Engineer: A lysine at the very end of the target sits among the antibody's acidic side chains. The target is a conserved domain protein from Enterobacterales, and the binder is an Fv, numbered sequentially along each chain.

Target: MKLIYCKFFKKKMPQLESQPFPGKLGKRIFYEISKEAWNFWIVQQTILINEKNIDVSSKENREFLMKKMEDFFFLK

Starting design: VH: EVQLVQSGAEVKKPGASVKVSCKASGYTFTDYDMHWVRQAPGQGLEWIGGIDPESGSTVYRRKFQGRVTMTADTSTSTVYMELSSLRSEDTAVYYCARVTDDDPLEVWGQGTLVTVSS VL: DVQVTQSPSSLSASVGDRVTITCRSSQSILNLSEYATYSWYLHKPGKAPQLLIYEASNRASGVPDRFSGSGSGTDFTLTISSLQPEDFATYYCMQSIGPLYTFGQGTKVEIK

In silico complex, binder last:
Amino acid sequence: MKLIYCKFFKKKMPQLESQPFPGKLGKRIFYEISKEAWNFWIVQQTILINEKNIDVSSKENREFLMKKMEDFFFLK
Amino acid sequence: EVQLVQSGAEVKKPGASVKVSCKASGYTFTDYDMHWVRQAPGQGLEWIGGIDPESGSTVYRRKFQGRVTMTADTSTSTVYMELSSLRSEDTAVYYCARVTDDDPLEVWGQGTLVTVSS
Amino acid sequence: DVQVTQSPSSLSASVGDRVTITCRSSQSILNLSEYATYSWYLHKPGKAPQLLIYEASNRASGVPDRFSGSGSGTDFTLTISSLQPEDFATYYCMQSIGPLYTFGQGTKVEIK
Repeated sequence: MKLIYCKFFKKKMPQLESQPFPGKLGKRIFYEISKEAWNFWIVQQTILINEKNIDVSSKENREFLMKKMEDFFFLK
Repeated sequence: EVQLVQSGAEVKKPGASVKVSCKASGYTFTDYDMHWVRQAPGQGLEWIGGIDPESGSTVYRRKFQGRVTMTADTSTSTVYMELSSLRSEDTAVYYCARVTDDDPLEVWGQGTLVTVSS
Repeated sequence: DVQVTQSPSSLSASVGDRVTITCRSSQSILNLSEYATYSWYLHKPGKAPQLLIYEASNRASGVPDRFSGSGSGTDFTLTISSLQPEDFATYYCMQSIGPLYTFGQGTKVEIK
């Protein structure tokens, strides 16, 4: 398992096996966010979607979730 | 030295919004995140969320997502927390607190009492 | 949400007593306890909270050495080796997982 410096946990941790989605943010997450931090976000996102009844077929809601993900991972 | 000075007490009716300010001094404002914590009467401390004043990025506790908005004004070194759709349960003392590099809440504002009553 | 539970919820003690407060987090679906950090705060009515311990065992600047922290995993403790009159307050642990903070419910230490 390749190790990277995870910006979320601020330690060397296992990298994701592949880039999670295309684009600059997906690439940044692949190189800067550990597998454990990604899995943690996925759990948090799932809870948020269910508790707020977020319709993920909506473009606006997907953009909202993408912004929240970026804030979550890269807050100082 | 490092100081966080908050705005004065507020009295609000249910359904209204409140915006509390926290002015920072004694350090480079954009170098450290700012968090908000509240305490309702007879209750413990409750984390609300945090903001990176450099980027404007925010993270909120899920229970407040949709009701809280945090913003920062770098020109005045001031962070704001706005809480909408107020209920009586939101009556509390609200604190801003600055993190260190190690993520503990080291420096705290003096607190702002927000009272929600009909 | 992670739950953080302190024990006891309150206690009565005399000046000079040794006091131990424990903090336990619920198990996470992802078992992220290895990556969590813990801090301890003292809070008196009418005052802002005061940081005592960070990263489980480090005393903050100016905190007397009668305060110590220890623990690992999901179980953490704050110990006051000899309680002083100024130590009667409410104590909170706080778990940090990245930018997410969770306070315990607090432990009120009262004079008896």

Analyst: Every structure and outcome here is computed, and none is a binding measurement. That lysine, target Lys76, forms salt bridges with heavy-chain Asp52 and Glu54. The light chain covers target Phe8, Phe9, Phe40 and Phe72. The starting design is our incumbent until a candidate beats it.

Engineer: What happens with heavy-chain valine 59 to leucine and light-chain glycine 98 to histidine?

Analyst: The candidate comes out far behind in the prediction. In the incumbent, Val59 rests on target Leu75 and Gly98 grazes target Phe8. Larger side chains may crowd these spots, but no reliable pose emerges to show it.

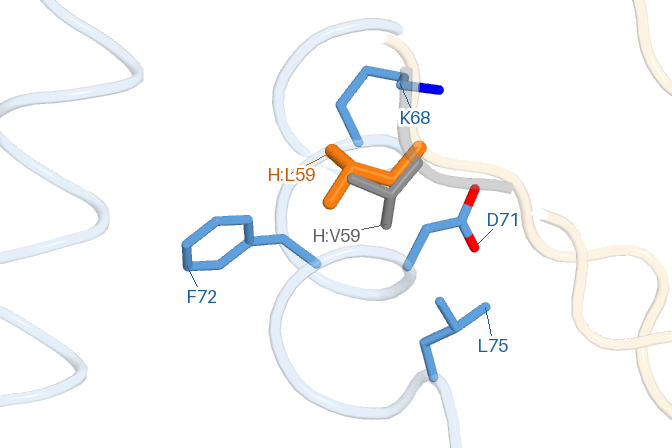
Heavy-chain valine 59 to leucine, overlaid on the earlier pose, with the old side chain gray, the new orange, and target Lys68, Asp71, Phe72 and Leu75 blue. In every panel, a dashed line is a polar contact in that particular model; the discussion ignores those that don't recur across predictions.

Engineer: And heavy-chain threonine 58 to lysine with light-chain isoleucine 97 to tryptophan?

Analyst: The calculation strongly disfavors it. Thr58 only brushes the target, while Ile97 fits against target Phe9 and Phe40. Tryptophan may be too bulky there, though the candidate's placement is uncertain.

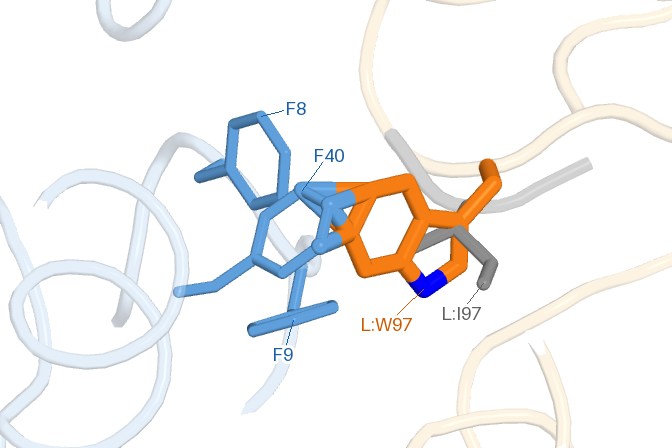
Light-chain isoleucine 97 to tryptophan, beside target Phe8, Phe9 and Phe40.

Engineer: How about heavy-chain aspartate 52 to asparagine and light-chain leucine 100 to isoleucine?

Analyst: That is a poorer predicted binder, without a dependable pose. Asparagine removes a charge paired with target Lys76, and isoleucine reshapes a side chain lying against target Phe40 and Phe72. Either could be responsible.

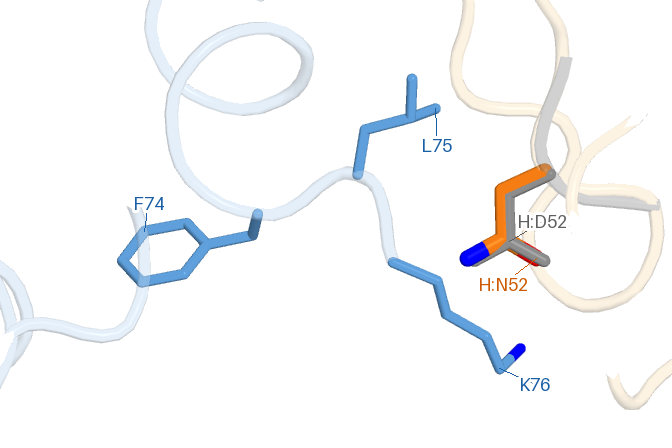
Heavy-chain aspartate 52 to asparagine, overlaid on the earlier pose near target Leu75 and Lys76.

Engineer: Heavy-chain aspartate 31 to glutamine, with light-chain isoleucine 97 to tyrosine?

Analyst: The pair is predicted to weaken binding. Asp31 hardly reaches target Lys76, so suspicion falls on another large ring among the target's phenylalanines, although the new contacts are unresolved.

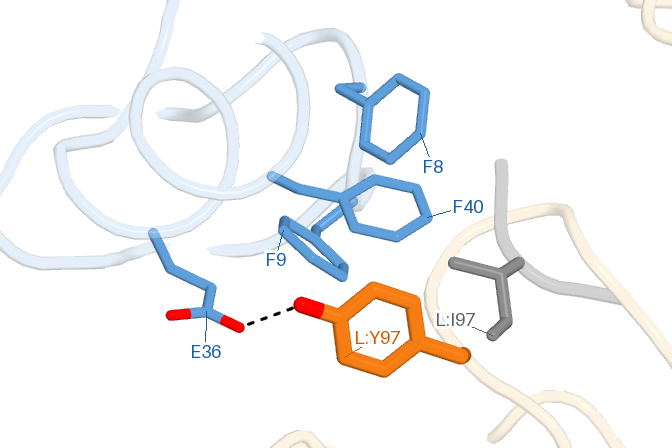
Light-chain isoleucine 97 to tyrosine, near target Phe8, Phe9 and Phe40.

Engineer: What of heavy-chain aspartate 33 to tyrosine and light-chain proline 99 to leucine?

Analyst: This is expected to be a much weaker binder. Asp33 hydrogen-bonds to the backbone of target Lys76, and Pro99 touches target Phe8 and Leu75. Both replacements add bulk, but with no trustworthy pose, crowding is only a guess.

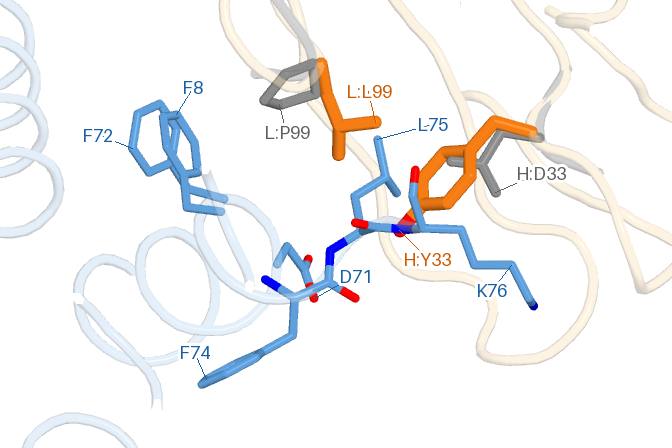
Light-chain proline 99 to leucine and heavy-chain aspartate 33 to tyrosine, overlaid on the earlier pose near target Phe8, Leu75 and Lys76.

Engineer: And heavy-chain aspartate 33 to asparagine with heavy-chain aspartate 103 to tyrosine?

Analyst: It comes out far ahead in the prediction and becomes the incumbent. Asn33 keeps the hydrogen bond to target Lys76 and now leans on target Leu75. Heavy-chain Asp52 gains a bond to the Lys76 backbone, and heavy-chain Arg62 adds contacts with target Leu48 and Lys52. Tyr103 gives up a salt bridge to target Lys10 and finds no steady partner. Less crowding of negative charge around the target's end may help, but neither edit can take sole credit.

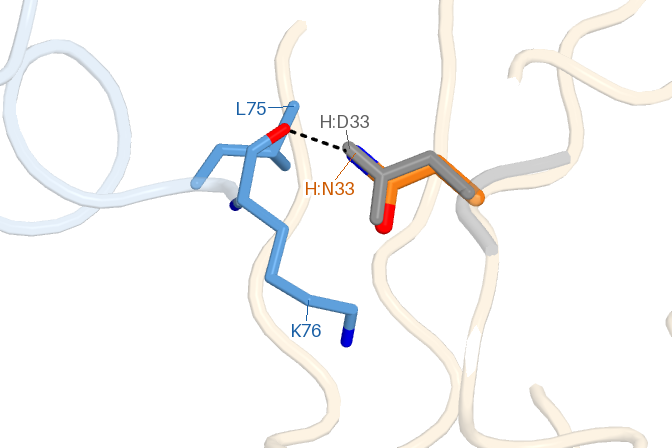
Heavy-chain aspartate 33 to asparagine, beside target Leu75 and Lys76.

Engineer: From there, what about light-chain leucine 32 to isoleucine and light-chain isoleucine 97 to leucine?

Analyst: Predicted binding is about level, so the incumbent stays. Both residues still meet target Phe40, and Leu97 retains target Phe9. This patch seems to accept aliphatic side chains of similar size.

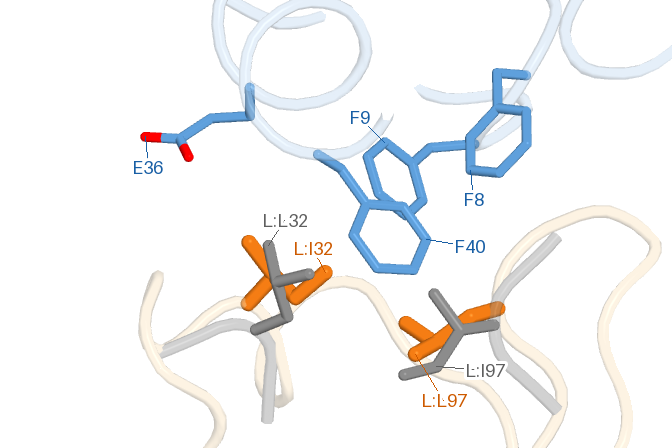
Light-chain isoleucine 97 to leucine and leucine 32 to isoleucine, near target Phe9 and Phe40.

Engineer: Light-chain isoleucine 97 to valine, plus light-chain leucine 100 to tryptophan?

Analyst: That makes a far poorer predicted binder. Val97 keeps its partners, but Trp100 loses target Phe40 while holding Phe72, and the heavy chain loses hydrogen bonds to target Lys52 and Lys68. The large ring may shift the whole fit.

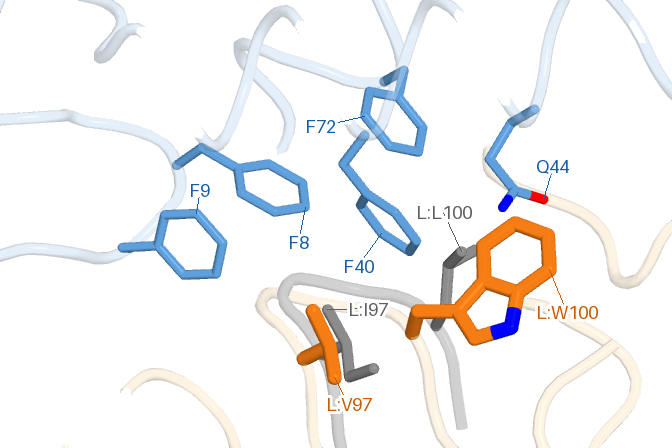
Light-chain isoleucine 97 to valine and leucine 100 to tryptophan, near target Phe9, Phe40 and Phe72.

Engineer: How does heavy-chain aspartate 52 to asparagine fare with light-chain leucine 32 to valine?

Analyst: It is disfavored by the calculation. Val32 still touches target Phe40, whereas Asn52 loses the salt bridge and hydrogen bond to target Lys76, and heavy-chain Asn33 lets go too. Both candidates carrying Asn52 fall behind, suggesting that the charge matters.

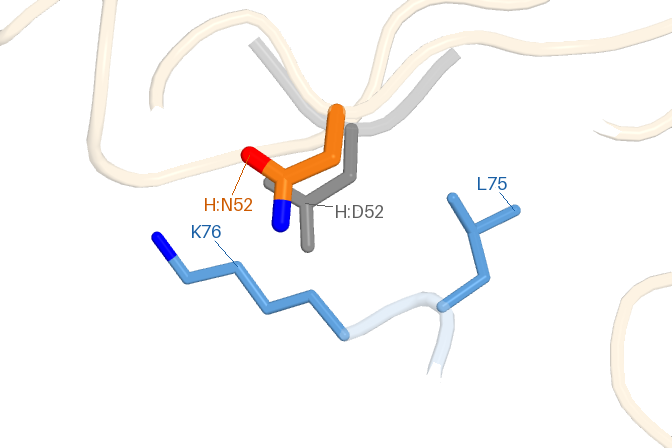
Heavy-chain aspartate 52 to asparagine, beside target Leu75 and Lys76.

Engineer: And heavy-chain asparagine 33 to aspartate with light-chain leucine 30 to proline?

Analyst: Weaker binding is predicted. Pro30 loses the leucine's contacts with target Asn39, Phe40 and Val43. Asp33 still bonds to the backbone of target Lys76, but heavy-chain Asp52 no longer does. That fits a preference for Asn33, though proline may contribute.

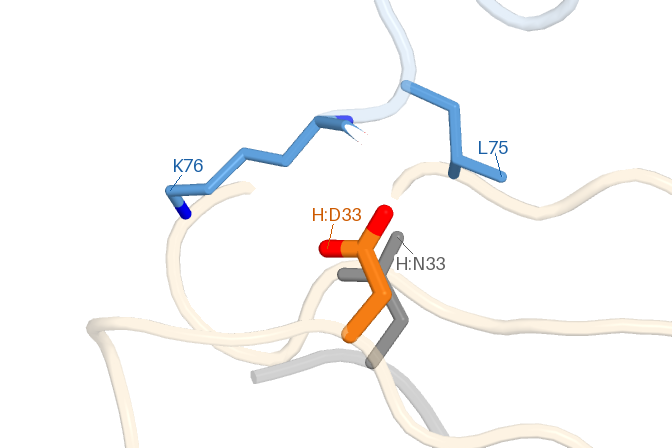
Heavy-chain asparagine 33 to aspartate, beside target Leu75 and Lys76.

Engineer: What about heavy-chain asparagine 33 to isoleucine and light-chain tyrosine 35 to alanine?

Analyst: The prediction puts it far behind, with no settled pose. Isoleucine's side chain cannot hydrogen-bond to target Lys76, and alanine removes a ring lying against target Phe9 and Glu36. Both losses plausibly hurt.

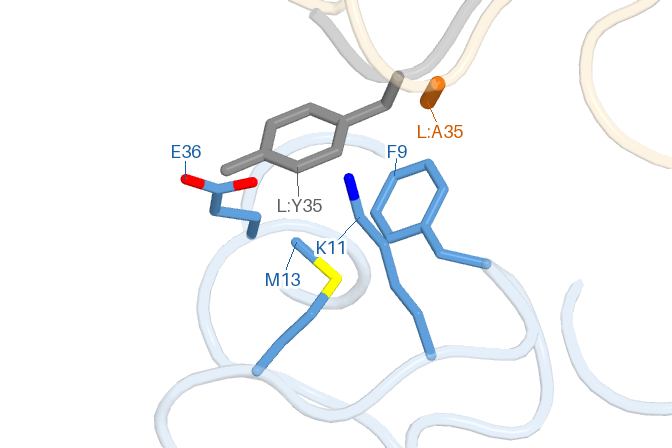
Light-chain tyrosine 35 to alanine, near target Phe9, Lys11, Met13 and Glu36.

Engineer: Heavy-chain isoleucine 51 to phenylalanine, with heavy-chain serine 57 to arginine?

Analyst: This pair is predicted to strengthen binding, and both edits join the incumbent. Serine reaches only target Asp71. Arginine forms salt bridges with target Glu70 and Asp71 and lies along Phe74 and Leu75, despite the like charge of target Arg28 nearby. Heavy-chain Asn33 and Thr58 also gain hydrogen bonds. Phe51 has no lasting contact, so arginine is the likelier cause, though it is not tested alone.

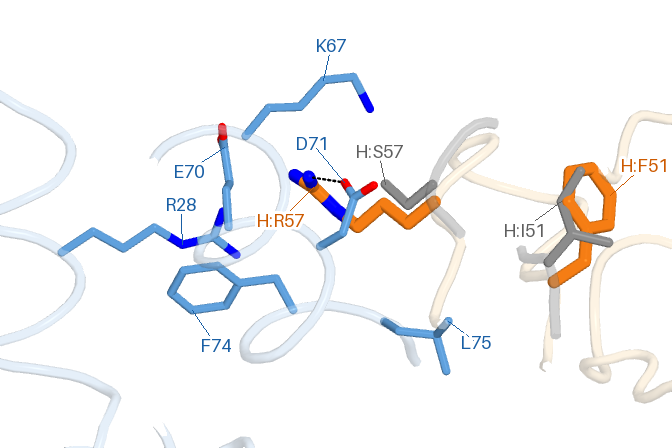
Heavy-chain serine 57 to arginine and isoleucine 51 to phenylalanine, near target Arg28, Glu70, Asp71 and Phe74.

Engineer: On that design, what of heavy-chain aspartate 31 to tyrosine and light-chain proline 99 to valine?

Analyst: We expect a weaker binder. Position 31 still only skims target Lys76, while Val99 trades target Phe8 for Leu75. Losing that aromatic contact, or proline's rigidity, may be the cost.

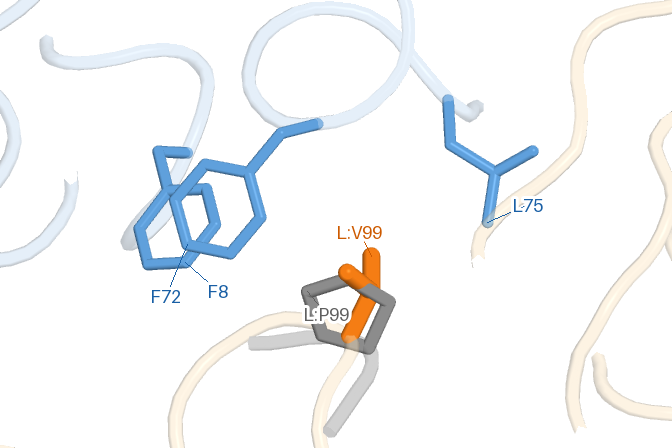
Light-chain proline 99 to valine, near target Phe8, Phe72 and Leu75.

Engineer: And heavy-chain aspartate 31 to alanine with light-chain glycine 98 to phenylalanine?

Analyst: The calculation heavily disfavors it and cannot place it reliably. Asp31 is peripheral, and Gly98 just reaches target Phe8 and Phe9. As with histidine, there may be no room for a ring.

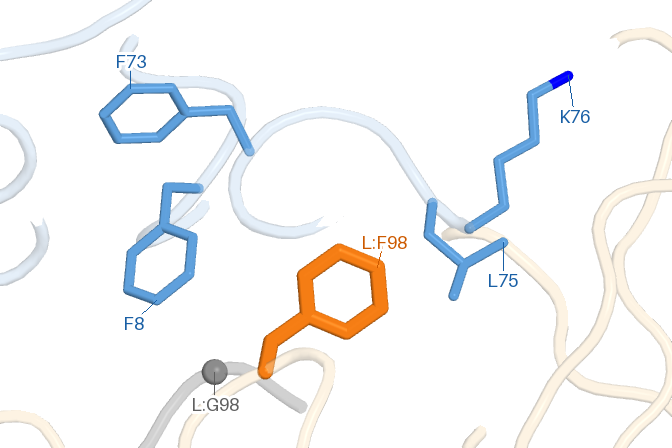
Light-chain glycine 98 to phenylalanine, near target Phe8, Phe73 and Leu75.

Engineer: How about heavy-chain aspartate 52 to phenylalanine and heavy-chain threonine 58 to arginine?

Analyst: Predicted binding weakens sharply, and the pose is uncertain. Phenylalanine cannot replace the salt bridge to target Lys76, and arginine may disturb threonine's hydrogen bonds to target Lys68 and Asp71.

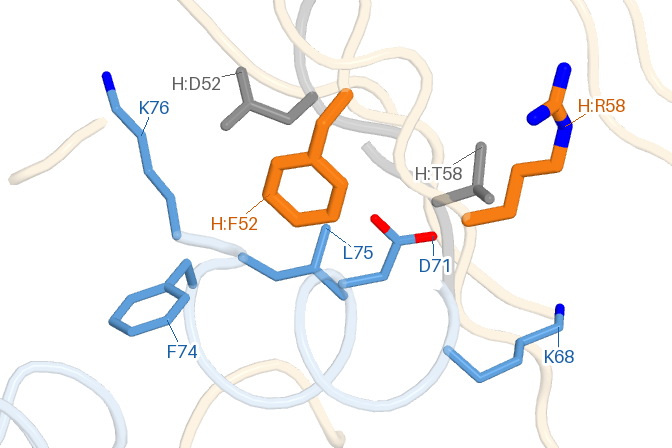
Heavy-chain aspartate 52 to phenylalanine and threonine 58 to arginine, near target Lys68, Asp71 and Lys76.

Engineer: Light-chain isoleucine 29 to leucine, plus light-chain leucine 30 to glycine?

Analyst: The prediction is roughly a tie, and the incumbent stands. Position 29 has no stable contact either way, but Gly30 gives up target Asn39, Phe40 and Val43. The contacts don't explain why that costs so little.

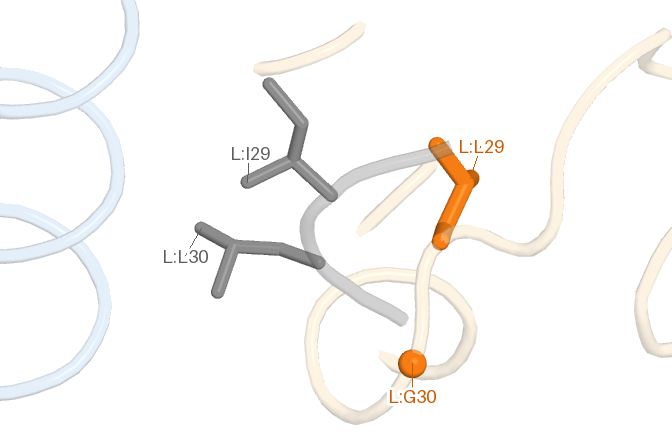
Light-chain leucine 30 to glycine and isoleucine 29 to leucine, with the old binder overlaid on the new pose and no target residue close enough to draw.

Engineer: And heavy-chain arginine 57 to lysine with light-chain isoleucine 97 to leucine?

Analyst: The calculation has no real preference, so neither edit is kept. Lys57 retains the salt bridge to target Glu70 and most of the packing, but not the bridge to Asp71. Leu97 holds target Phe40 and loses Phe9. Either long, positive side chain appears to serve at 57.

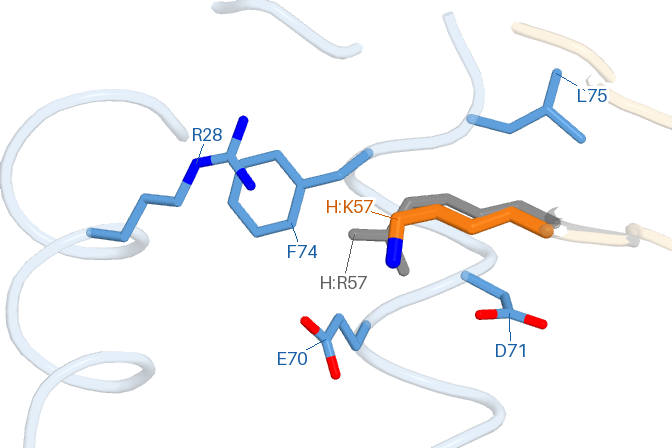
Heavy-chain arginine 57 to lysine, near target Glu70, Asp71, Phe74 and Leu75.

Engineer: Which design is best overall?

Analyst: The incumbent, with heavy-chain Asn33, Phe51, Arg57 and Tyr103 and an unchanged light chain. It is a far better predicted binder than the start, with a confidently modelled interface.

Final design: VH: EVQLVQSGAEVKKPGASVKVSCKASGYTFTDYNMHWVRQAPGQGLEWIGGFDPESGRTVYRRKFQGRVTMTADTSTSTVYMELSSLRSEDTAVYYCARVTDDYPLEVWGQGTLVTVSS VL: DVQVTQSPSSLSASVGDRVTITCRSSQSILNLSEYATYSWYLHKPGKAPQLLIYEASNRASGVPDRFSGSGSGTDFTLTISSLQPEDFATYYCMQSIGPLYTFGQGTKVEIK

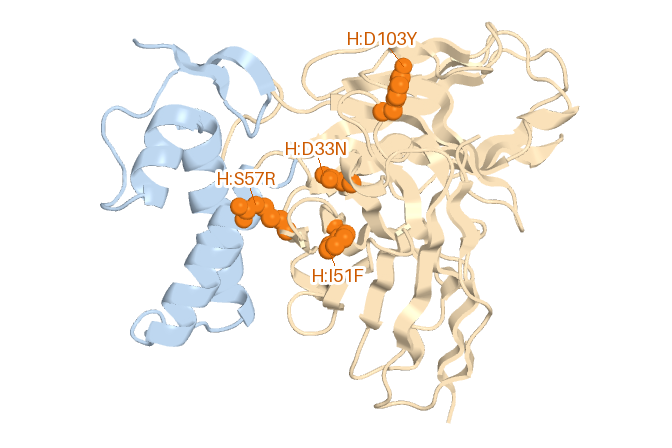
The whole final complex, with the target pale blue, the binder pale orange and the changed side chains as orange spheres.

Engineer: So what does this target want from a binder?

Analyst: The predictions favor a polar cradle for target Lys76, with acidic heavy-chain Asp52 and Glu54 beside neutral, hydrogen-bonding Asn33. They favor a long, positive side chain at heavy-chain 57, facing target Glu70 and Asp71. Heavy-chain Arg62 bridges to target Glu51, though it, like Glu54, is never varied.

Over the target's phenylalanines, they favor medium aliphatic side chains at light-chain 32, 97 and 100, with Tyr35, Gly98 and Pro99 retained, while light-chain Leu30 looks dispensable. Because edits come in pairs, single-position lessons remain inferences. Still, the predictions argue against removing the charge at heavy-chain 52, large hydrophobic residues at heavy-chain 33, long basic ones at heavy-chain 58, and aromatic rings at light-chain 97, 98 or 100.